Researcher: Which surface of the target, a Sel1 repeat family protein from Gammaproteobacteria, does this nanobody cover?

The target sequence is MSAADEMTLRSGVNAFESKQFATAMQLLSPLAEQGNAEAQYRVAIMHQNGLIGSADLQRAATMMQRAADQNHPLAQHGIGFMYMEGEGVRQDITQAIEWFEKAATQGLTGSLTTLGMIYQEGKGVPIDEAKAKAYYQQAGFEM

The starting binder is DVQLQASGGGSVQAGGSLRLSCVASQNISRFEFLGWYRQVPGSQRERVALISGDYISYAGSVEGRFTISRDNAKNSIYLQMNNLKPEDSAVYYCRATDLDAYWGQGTQVTVSS

In silico complex, binder last:
């Protein structure tokens, strides 16, 4: 990544975190198209939540998937969530669990908590209290 | 597990007002984004209004007519809709987002000319 691209990425991320979402989209969208995983993740969030206007769940899923394929942990959780709920993709709990597990392997505690909930509530799978307990314990909760 | 319960929809004549409410089962201060979205059949859900901390944003078509607000003590967000137009007719959904996103059940708003 060039020094100019790196500066643009930092400015876009700063704009996003300052909630200047139109500016963030303008700065991050070209980097996302070039394959930058952090830019792809934040562009996906902006489309998923309609931060620059209408929500575009299909575009959000496309960008989230691209970042997840590059092992971005928050994007792996994000695409897992989108599969779990059918946001921008056809609902598929099997894929959701696989993506949540990938994010969890990278230390994302929120993915472990979500996996625990899936088996505790039987969301698209049979209830499995042992698996739920195991995931919650990995996340640091006592069961 | 977060549950959102939206209410306040109904039928009203053009120029009228409605107030939507959404009560969360958990403390709403935990959420990065809180908002109202609407959907007509055959289209995607459209952001109507959004709160994130002190940031508030509206869709251009409702700016000046709609006001989003929050009451952390009641775990609630609201949408005050004034000067309603037939094109505001839709199912309205509240949404709360932290790492995951949670949707309320829709509440129908119907505005007659």
């Amino acid at each position: 990544m060039s020094a100019a691209d790196e500066m643009t990425l930092r400015s876009g991320v700063n704009a996003f975190e300052s909630k200047q979402f139109a500016t963030a989209m303008q700065l991050l969208s070209p980097l996302a198209e070039q394959g930058n995983a952090e830019a792809q993740y934040r562009v996906a969030i902006m489309h998923q939540n309609g931060l620059i206007g209408s929500a575009d769940l299909q575009r959000a899923a496309t960008m989230m998937q691209r970042a997840a394929d590059q092992n971005h942990p928050l994007a792996q959780h994000g695409i897992g969530f989108m599969y779990m709920e059918g946001e921008g993709v056809r609902q598929d709990i099997t894929q959701a669990i696989e993506w949540f597990e990938k994010a969890a392997t990278q230390g994302l505690t929120g993915s472990l908590t979500t996996l625990g909930m899936i088996y505790q509530e039987g969301k698209g799978v049979p209830i499995d209290e042992a698996k739920a307990k195991a995931y919650y314990q990995q996340a640091g909760f006592e069961m | 597990d977060v549950q959102l319960q939206a209410s306040g929809g109904g039928s009203v004549q053009a120029g009228g007002s409605l107030r939507l409410s959404c009560v969360a089962s958990q403390n709403i201060s935990r959420f990065e984004f809180l908002g109202w979205y609407r959907q007509v059949p055959g289209s995607q859900r459209e952001r109507v209004a959004l709160i994130s901390g002190d940031y508030i944003s509206y869709a251009g078509s409702v700016e000046g007519r709609f006001t989003i607000s929050r009451d952390n003590a009641k775990n609630s967000i609201y949408l005050q809709m004034n000067n309603l137009k037939p094109e505001d007719s839709a199912v309205y959904y509240c949404r709360a987002t932290d790492l995951d996103a949670y949707w309320g059940q829709g509440t129908q708003v119907t505005v007659s000319s």

Modeller: It covers a patch of helices and loops. The target's loops present Lys19, Asn49, Leu51 and Glu87, and its helices add Phe21, His77 and Phe81. Numbering runs sequentially along each chain, without an antibody scheme. All structures and binding effects here are predictions, not measurements.

Researcher: Give me a call on the first round, E32Q with L50Y: keep, cut, or indifferent?

Modeller: Cut; predicted binding worsens sharply. In the parent sequence, meaning the best design so far, CDR1's Glu32 forms a salt bridge with target Lys19, and CDR2's Leu50 rests against target Leu51. Glutamine removes the charge and tyrosine may crowd the leucine site, but the variant cannot be placed reliably, so its contacts are unknown.

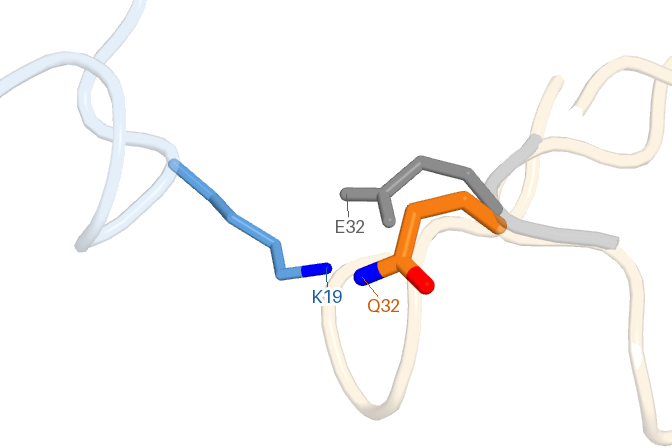
E32Q is overlaid on the parent pose near target Lys19, with the old side chain gray, the new one orange and target residues blue. In every panel, a dashed line is a polar contact in that particular model; a bond that most other predictions lack is treated as absent in the text.

Researcher: Weaker or stronger: the binder with F33P and S52N?

Modeller: Much weaker, by prediction. The binder's Phe33, in CDR1, lies against target Asn49 and Leu51, while Ser52, in CDR2, hydrogen-bonds to target Lys19. No dependable complex emerges. Proline removes the aromatic ring and constrains the backbone, and asparagine may fit poorly in serine's space.

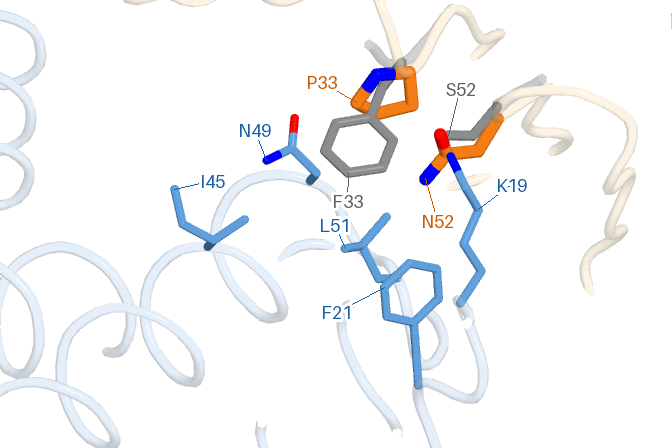
S52N and F33P are overlaid on the parent pose near target Lys19, Asn49 and Leu51.

Researcher: Compare the F33L, R95L variant with the parent sequence: which binds more tightly?

Modeller: The parent sequence, by a wide predicted margin. Its Arg95, in CDR3, hydrogen-bonds to target Asn49 and pairs with target Glu87. Leucine can do neither, and at position 33 it lacks phenylalanine's flat face. Either loss could explain why the variant finds no clear placement.

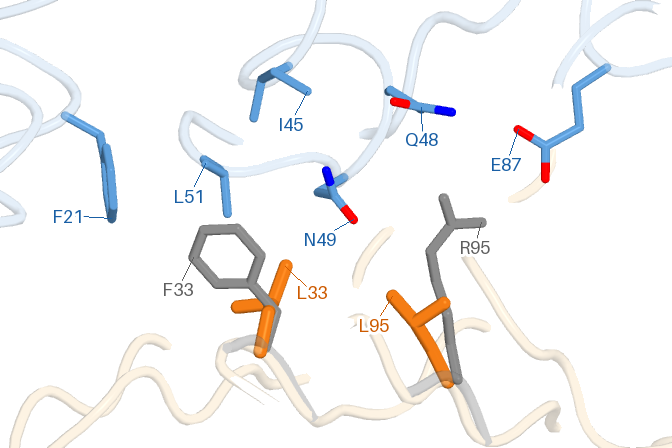
F33L and R95L are overlaid on the parent pose near target Asn49, Leu51 and Glu87.

Researcher: If F33L and L50G were made, would binding suffer?

Modeller: Yes, it is predicted to suffer badly. Both original side chains touch target Leu51, so shrinking them probably strips away its hydrophobic cover. The new contacts are too uncertain to confirm that.

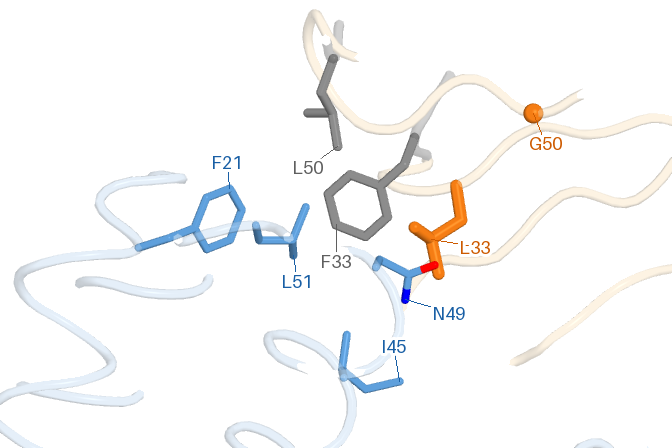
F33L and L50G appear with target Phe21, Ile45, Asn49 and Leu51.

Researcher: What happens when the binder carries L50R and T97V?

Modeller: Modelled binding deteriorates greatly, leaving no trustworthy pose. Arginine would bring a charge beside the target's nonpolar Leu51. In CDR3, valine keeps roughly the shape of Thr97 but lacks its hydroxyl, presumably costing the hydrogen bond to target Asn49.

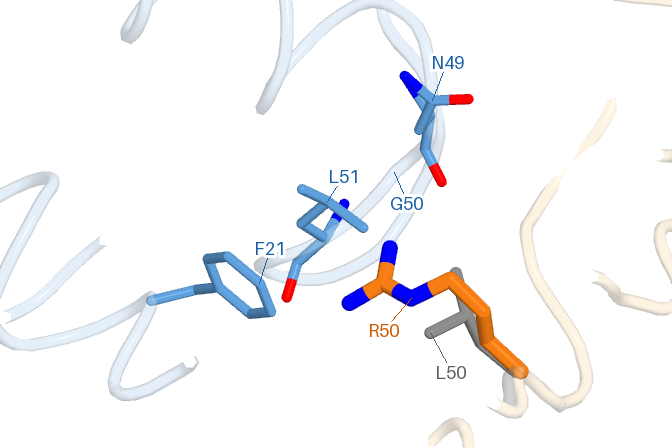
L50R is overlaid on the parent pose near target Gly50 and Leu51.

Researcher: Keep, cut, or indifferent on D100N with A101G?

Modeller: Keep; predicted binding improves, and this becomes the parent sequence. In CDR3, Asn100 retains aspartate's hydrogen bonds to target His77 and Thr114 and its contact with target Phe81. Gly101 only grazes that ring, where alanine sat against it. These contacts don't explain the gain. A neutral amide may be easier to bury, or glycine may relax the loop, but this round cannot separate the two.

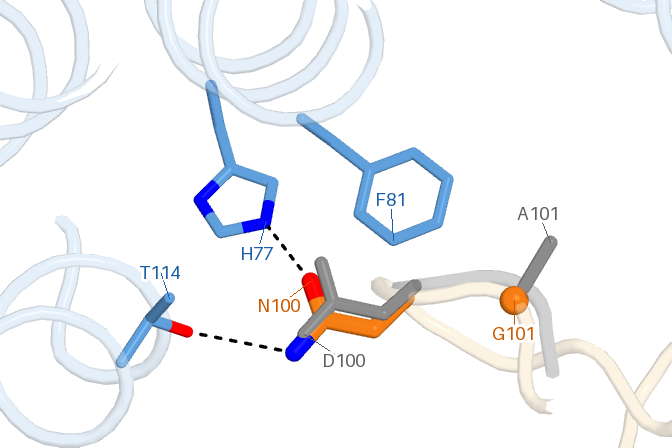
D100N and A101G appear with target His77, Phe81 and Thr114.

Researcher: Which binds more tightly, the T97Q, L99Y variant or the new parent sequence?

Modeller: Neither; their predictions look about equivalent, so the parent sequence stays. Its Thr97 now only brushes target Asn49, whereas Gln97 hydrogen-bonds to target Gln48 and Asn49. Further along CDR3, Leu99 touches target His77 and Gly110, but Tyr99 keeps only His77. The binder's Tyr102 gains contact with target Phe81, while Asn100 loses its bond to target Thr114. Gains and losses may cancel.

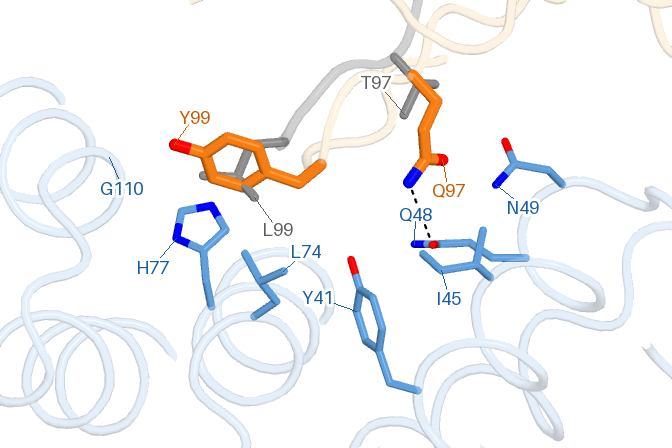
L99Y and T97Q appear with target Gln48, Asn49, His77 and Gly110.

Researcher: Would binding suffer with E32I and R95I?

Modeller: Yes, severely in the prediction, and the binder's position becomes uncertain. Isoleucine cannot reproduce Glu32's salt bridge to target Lys19. Arg95 only skims target Gln48, Asn49 and Glu87 in this parent sequence, but a branched hydrocarbon probably suits those polar neighbours poorly.

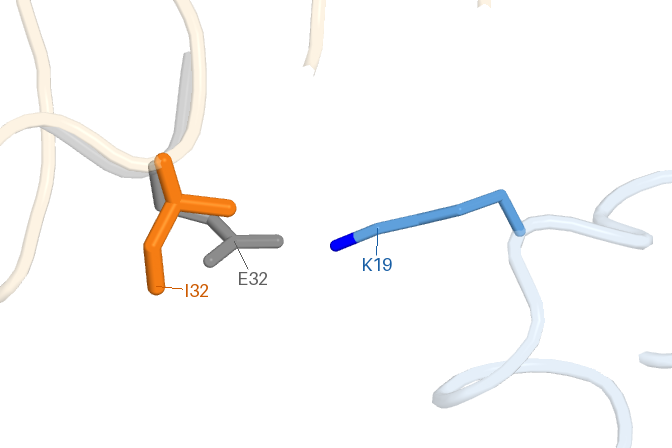
E32I is overlaid on the parent pose near target Lys19.

Researcher: What happens to binding in the round with F33Y and T97H?

Modeller: It is expected to improve, and both replacements join the parent sequence. Phe33 touches target Leu51, while Tyr33 also reaches target Ile45. His97 settles against target Asn49, which threonine scarcely reaches. The larger side chains seem to fill the interface better, though neither can take the credit alone.

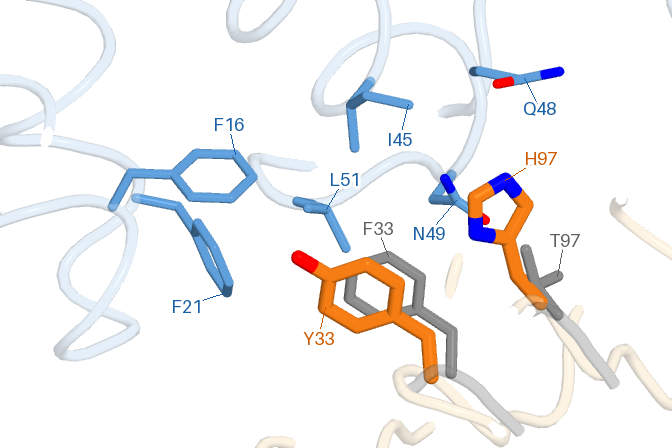
F33Y and T97H appear with target Ile45, Asn49 and Leu51.

Researcher: Give me a call on R95N with L99N.

Modeller: Cut; computed binding falls steeply, with no reliable placement. In the current parent sequence, Arg95 hydrogen-bonds to target Asn49, and Leu99 nestles against target His77, Leu108 and Gly110. Asparagine is probably too short for the first role and too polar for the second.

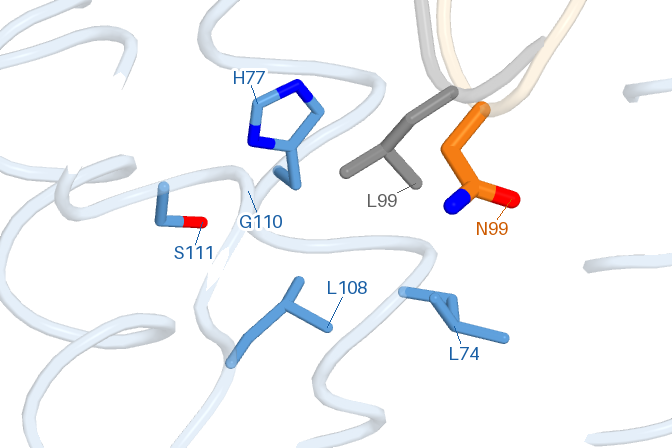
L99N is overlaid on the parent pose near target His77, Leu108 and Gly110.

Researcher: Weaker or stronger with Y55F and G101K?

Modeller: Far weaker, as modelled. CDR2's Tyr55 leans on target Lys19 and Phe21, and Gly101 lightly touches target Phe81 and Glu87. Phenylalanine keeps the ring, and lysine might seem to suit Glu87, so the old contacts offer no clear explanation, and the new ones are unresolved. CDR3 may lack room for lysine, or the tyrosine hydroxyl may matter.

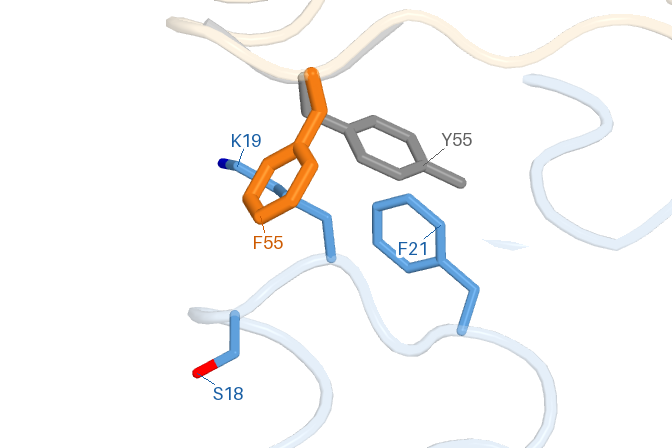
Y55F is overlaid on the parent pose near target Ser18, Lys19 and Phe21.

Researcher: Compare Y33T plus N100H with the parent sequence: which holds the target more tightly?

Modeller: The parent sequence is predicted to, by far. Threonine probably cannot span target Ile45 and Leu51 as Tyr33 does. Histidine is bulkier than Asn100 and may upset its hydrogen bond to target His77 beside Phe81. The variant gives no firm structure to check.

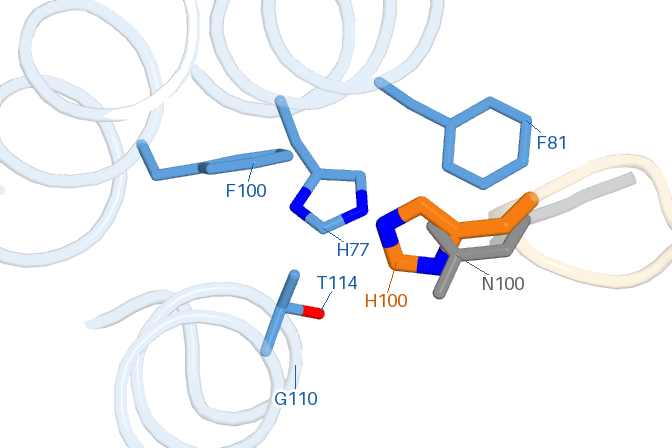
N100H is overlaid on the parent pose near target His77, Phe81 and Thr114.

Researcher: If S52Y and L99V were made, would binding suffer?

Modeller: Yes, the expected loss is large, and the binding geometry becomes unclear. Tyrosine may be too big where Ser52 hydrogen-bonds to target Lys19. Valine stays hydrophobic but may fall short of the target's His77, Leu108 and Gly110, which Leu99 reaches.

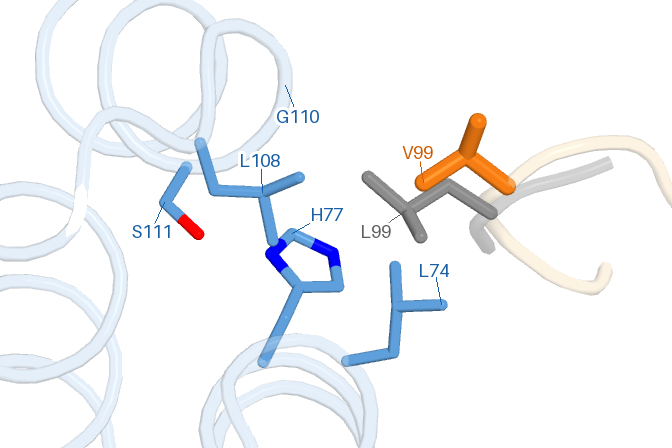
L99V is overlaid on the parent pose near target His77, Leu108 and Gly110.

Researcher: What happens when the binder carries Y33F and L99R?

Modeller: Predicted binding deteriorates heavily, without a convincing pose. Restoring Phe33 may give up the contact with target Ile45, but earlier parent sequences tolerate phenylalanine. Suspicion therefore falls more on Arg99, which would put a long, charged side chain beside target Leu108, though that replacement is not isolated.

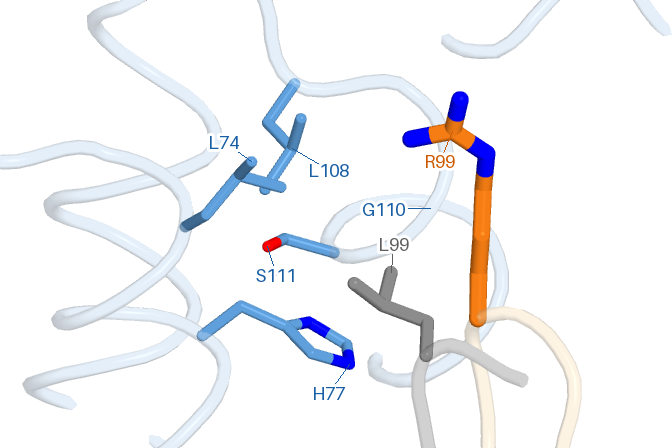
L99R appears with target Leu74, His77, Leu108 and Gly110.

Researcher: Keep, cut, or indifferent on E32P with Y33G?

Modeller: Cut; modelled binding is far worse, and no new contacts can be trusted. CDR1 loses both the charge that meets target Lys19 and the ring that covers target Ile45 and Leu51. Adjacent proline and glycine may also reshape the loop.

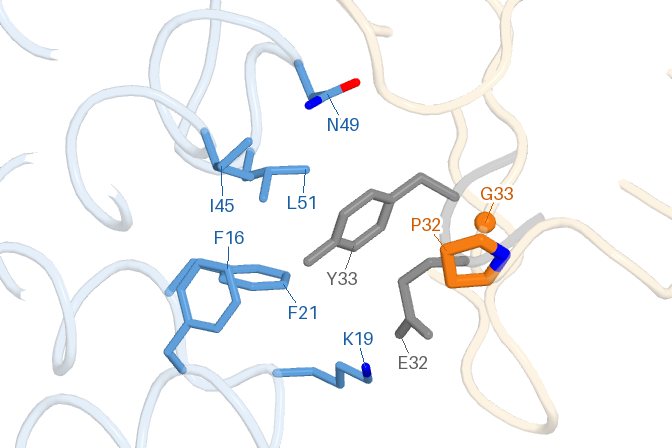
Y33G and E32P are overlaid on the parent pose near target Lys19, Ile45 and Leu51.

Researcher: Which design is best overall?

Modeller: The one carrying F33Y, T97H, D100N and A101G. It is predicted to bind far better than the starting binder, with moderate confidence in its interface.

Its sequence is DVQLQASGGGSVQAGGSLRLSCVASQNISRFEYLGWYRQVPGSQRERVALISGDYISYAGSVEGRFTISRDNAKNSIYLQMNNLKPEDSAVYYCRAHDLNGYWGQGTQVTVSS

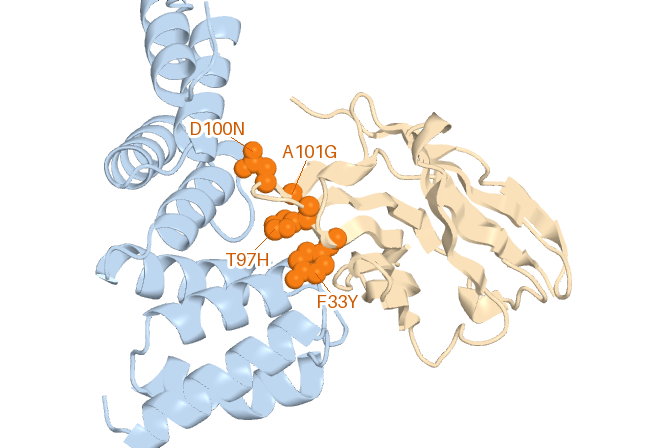
The whole complex shows the target in pale blue and the binder in pale orange, with side chains that differ from the start as orange spheres.

Researcher: What does this target want from a binder?

Modeller: The predictions favor an aromatic ring at binder position 33 and leucine at 50 to cover target Leu51, with Tyr33 extending to target Ile45. Around target Lys19, they favor the binder's acidic Glu32, small polar Ser52 and aromatic Tyr55.

In CDR3, they favor Arg95 and His97 against target Asn49, hydrophobic Leu99 beside target Leu108, and neutral Asn100 bonding to target His77, followed by glycine. The binder's framework also takes part, with Tyr37, Arg45 and Arg47 hydrogen-bonding to the target's backbone, though no round varies them.

Because the replacements come in pairs, each preference is an inference. The predictions argue against losing the ring at binder position 33, removing the charges at 32 and 95, putting charge at 50 or 99, shortening either of those leucines, or adding much bulk at 52, 100 or 101.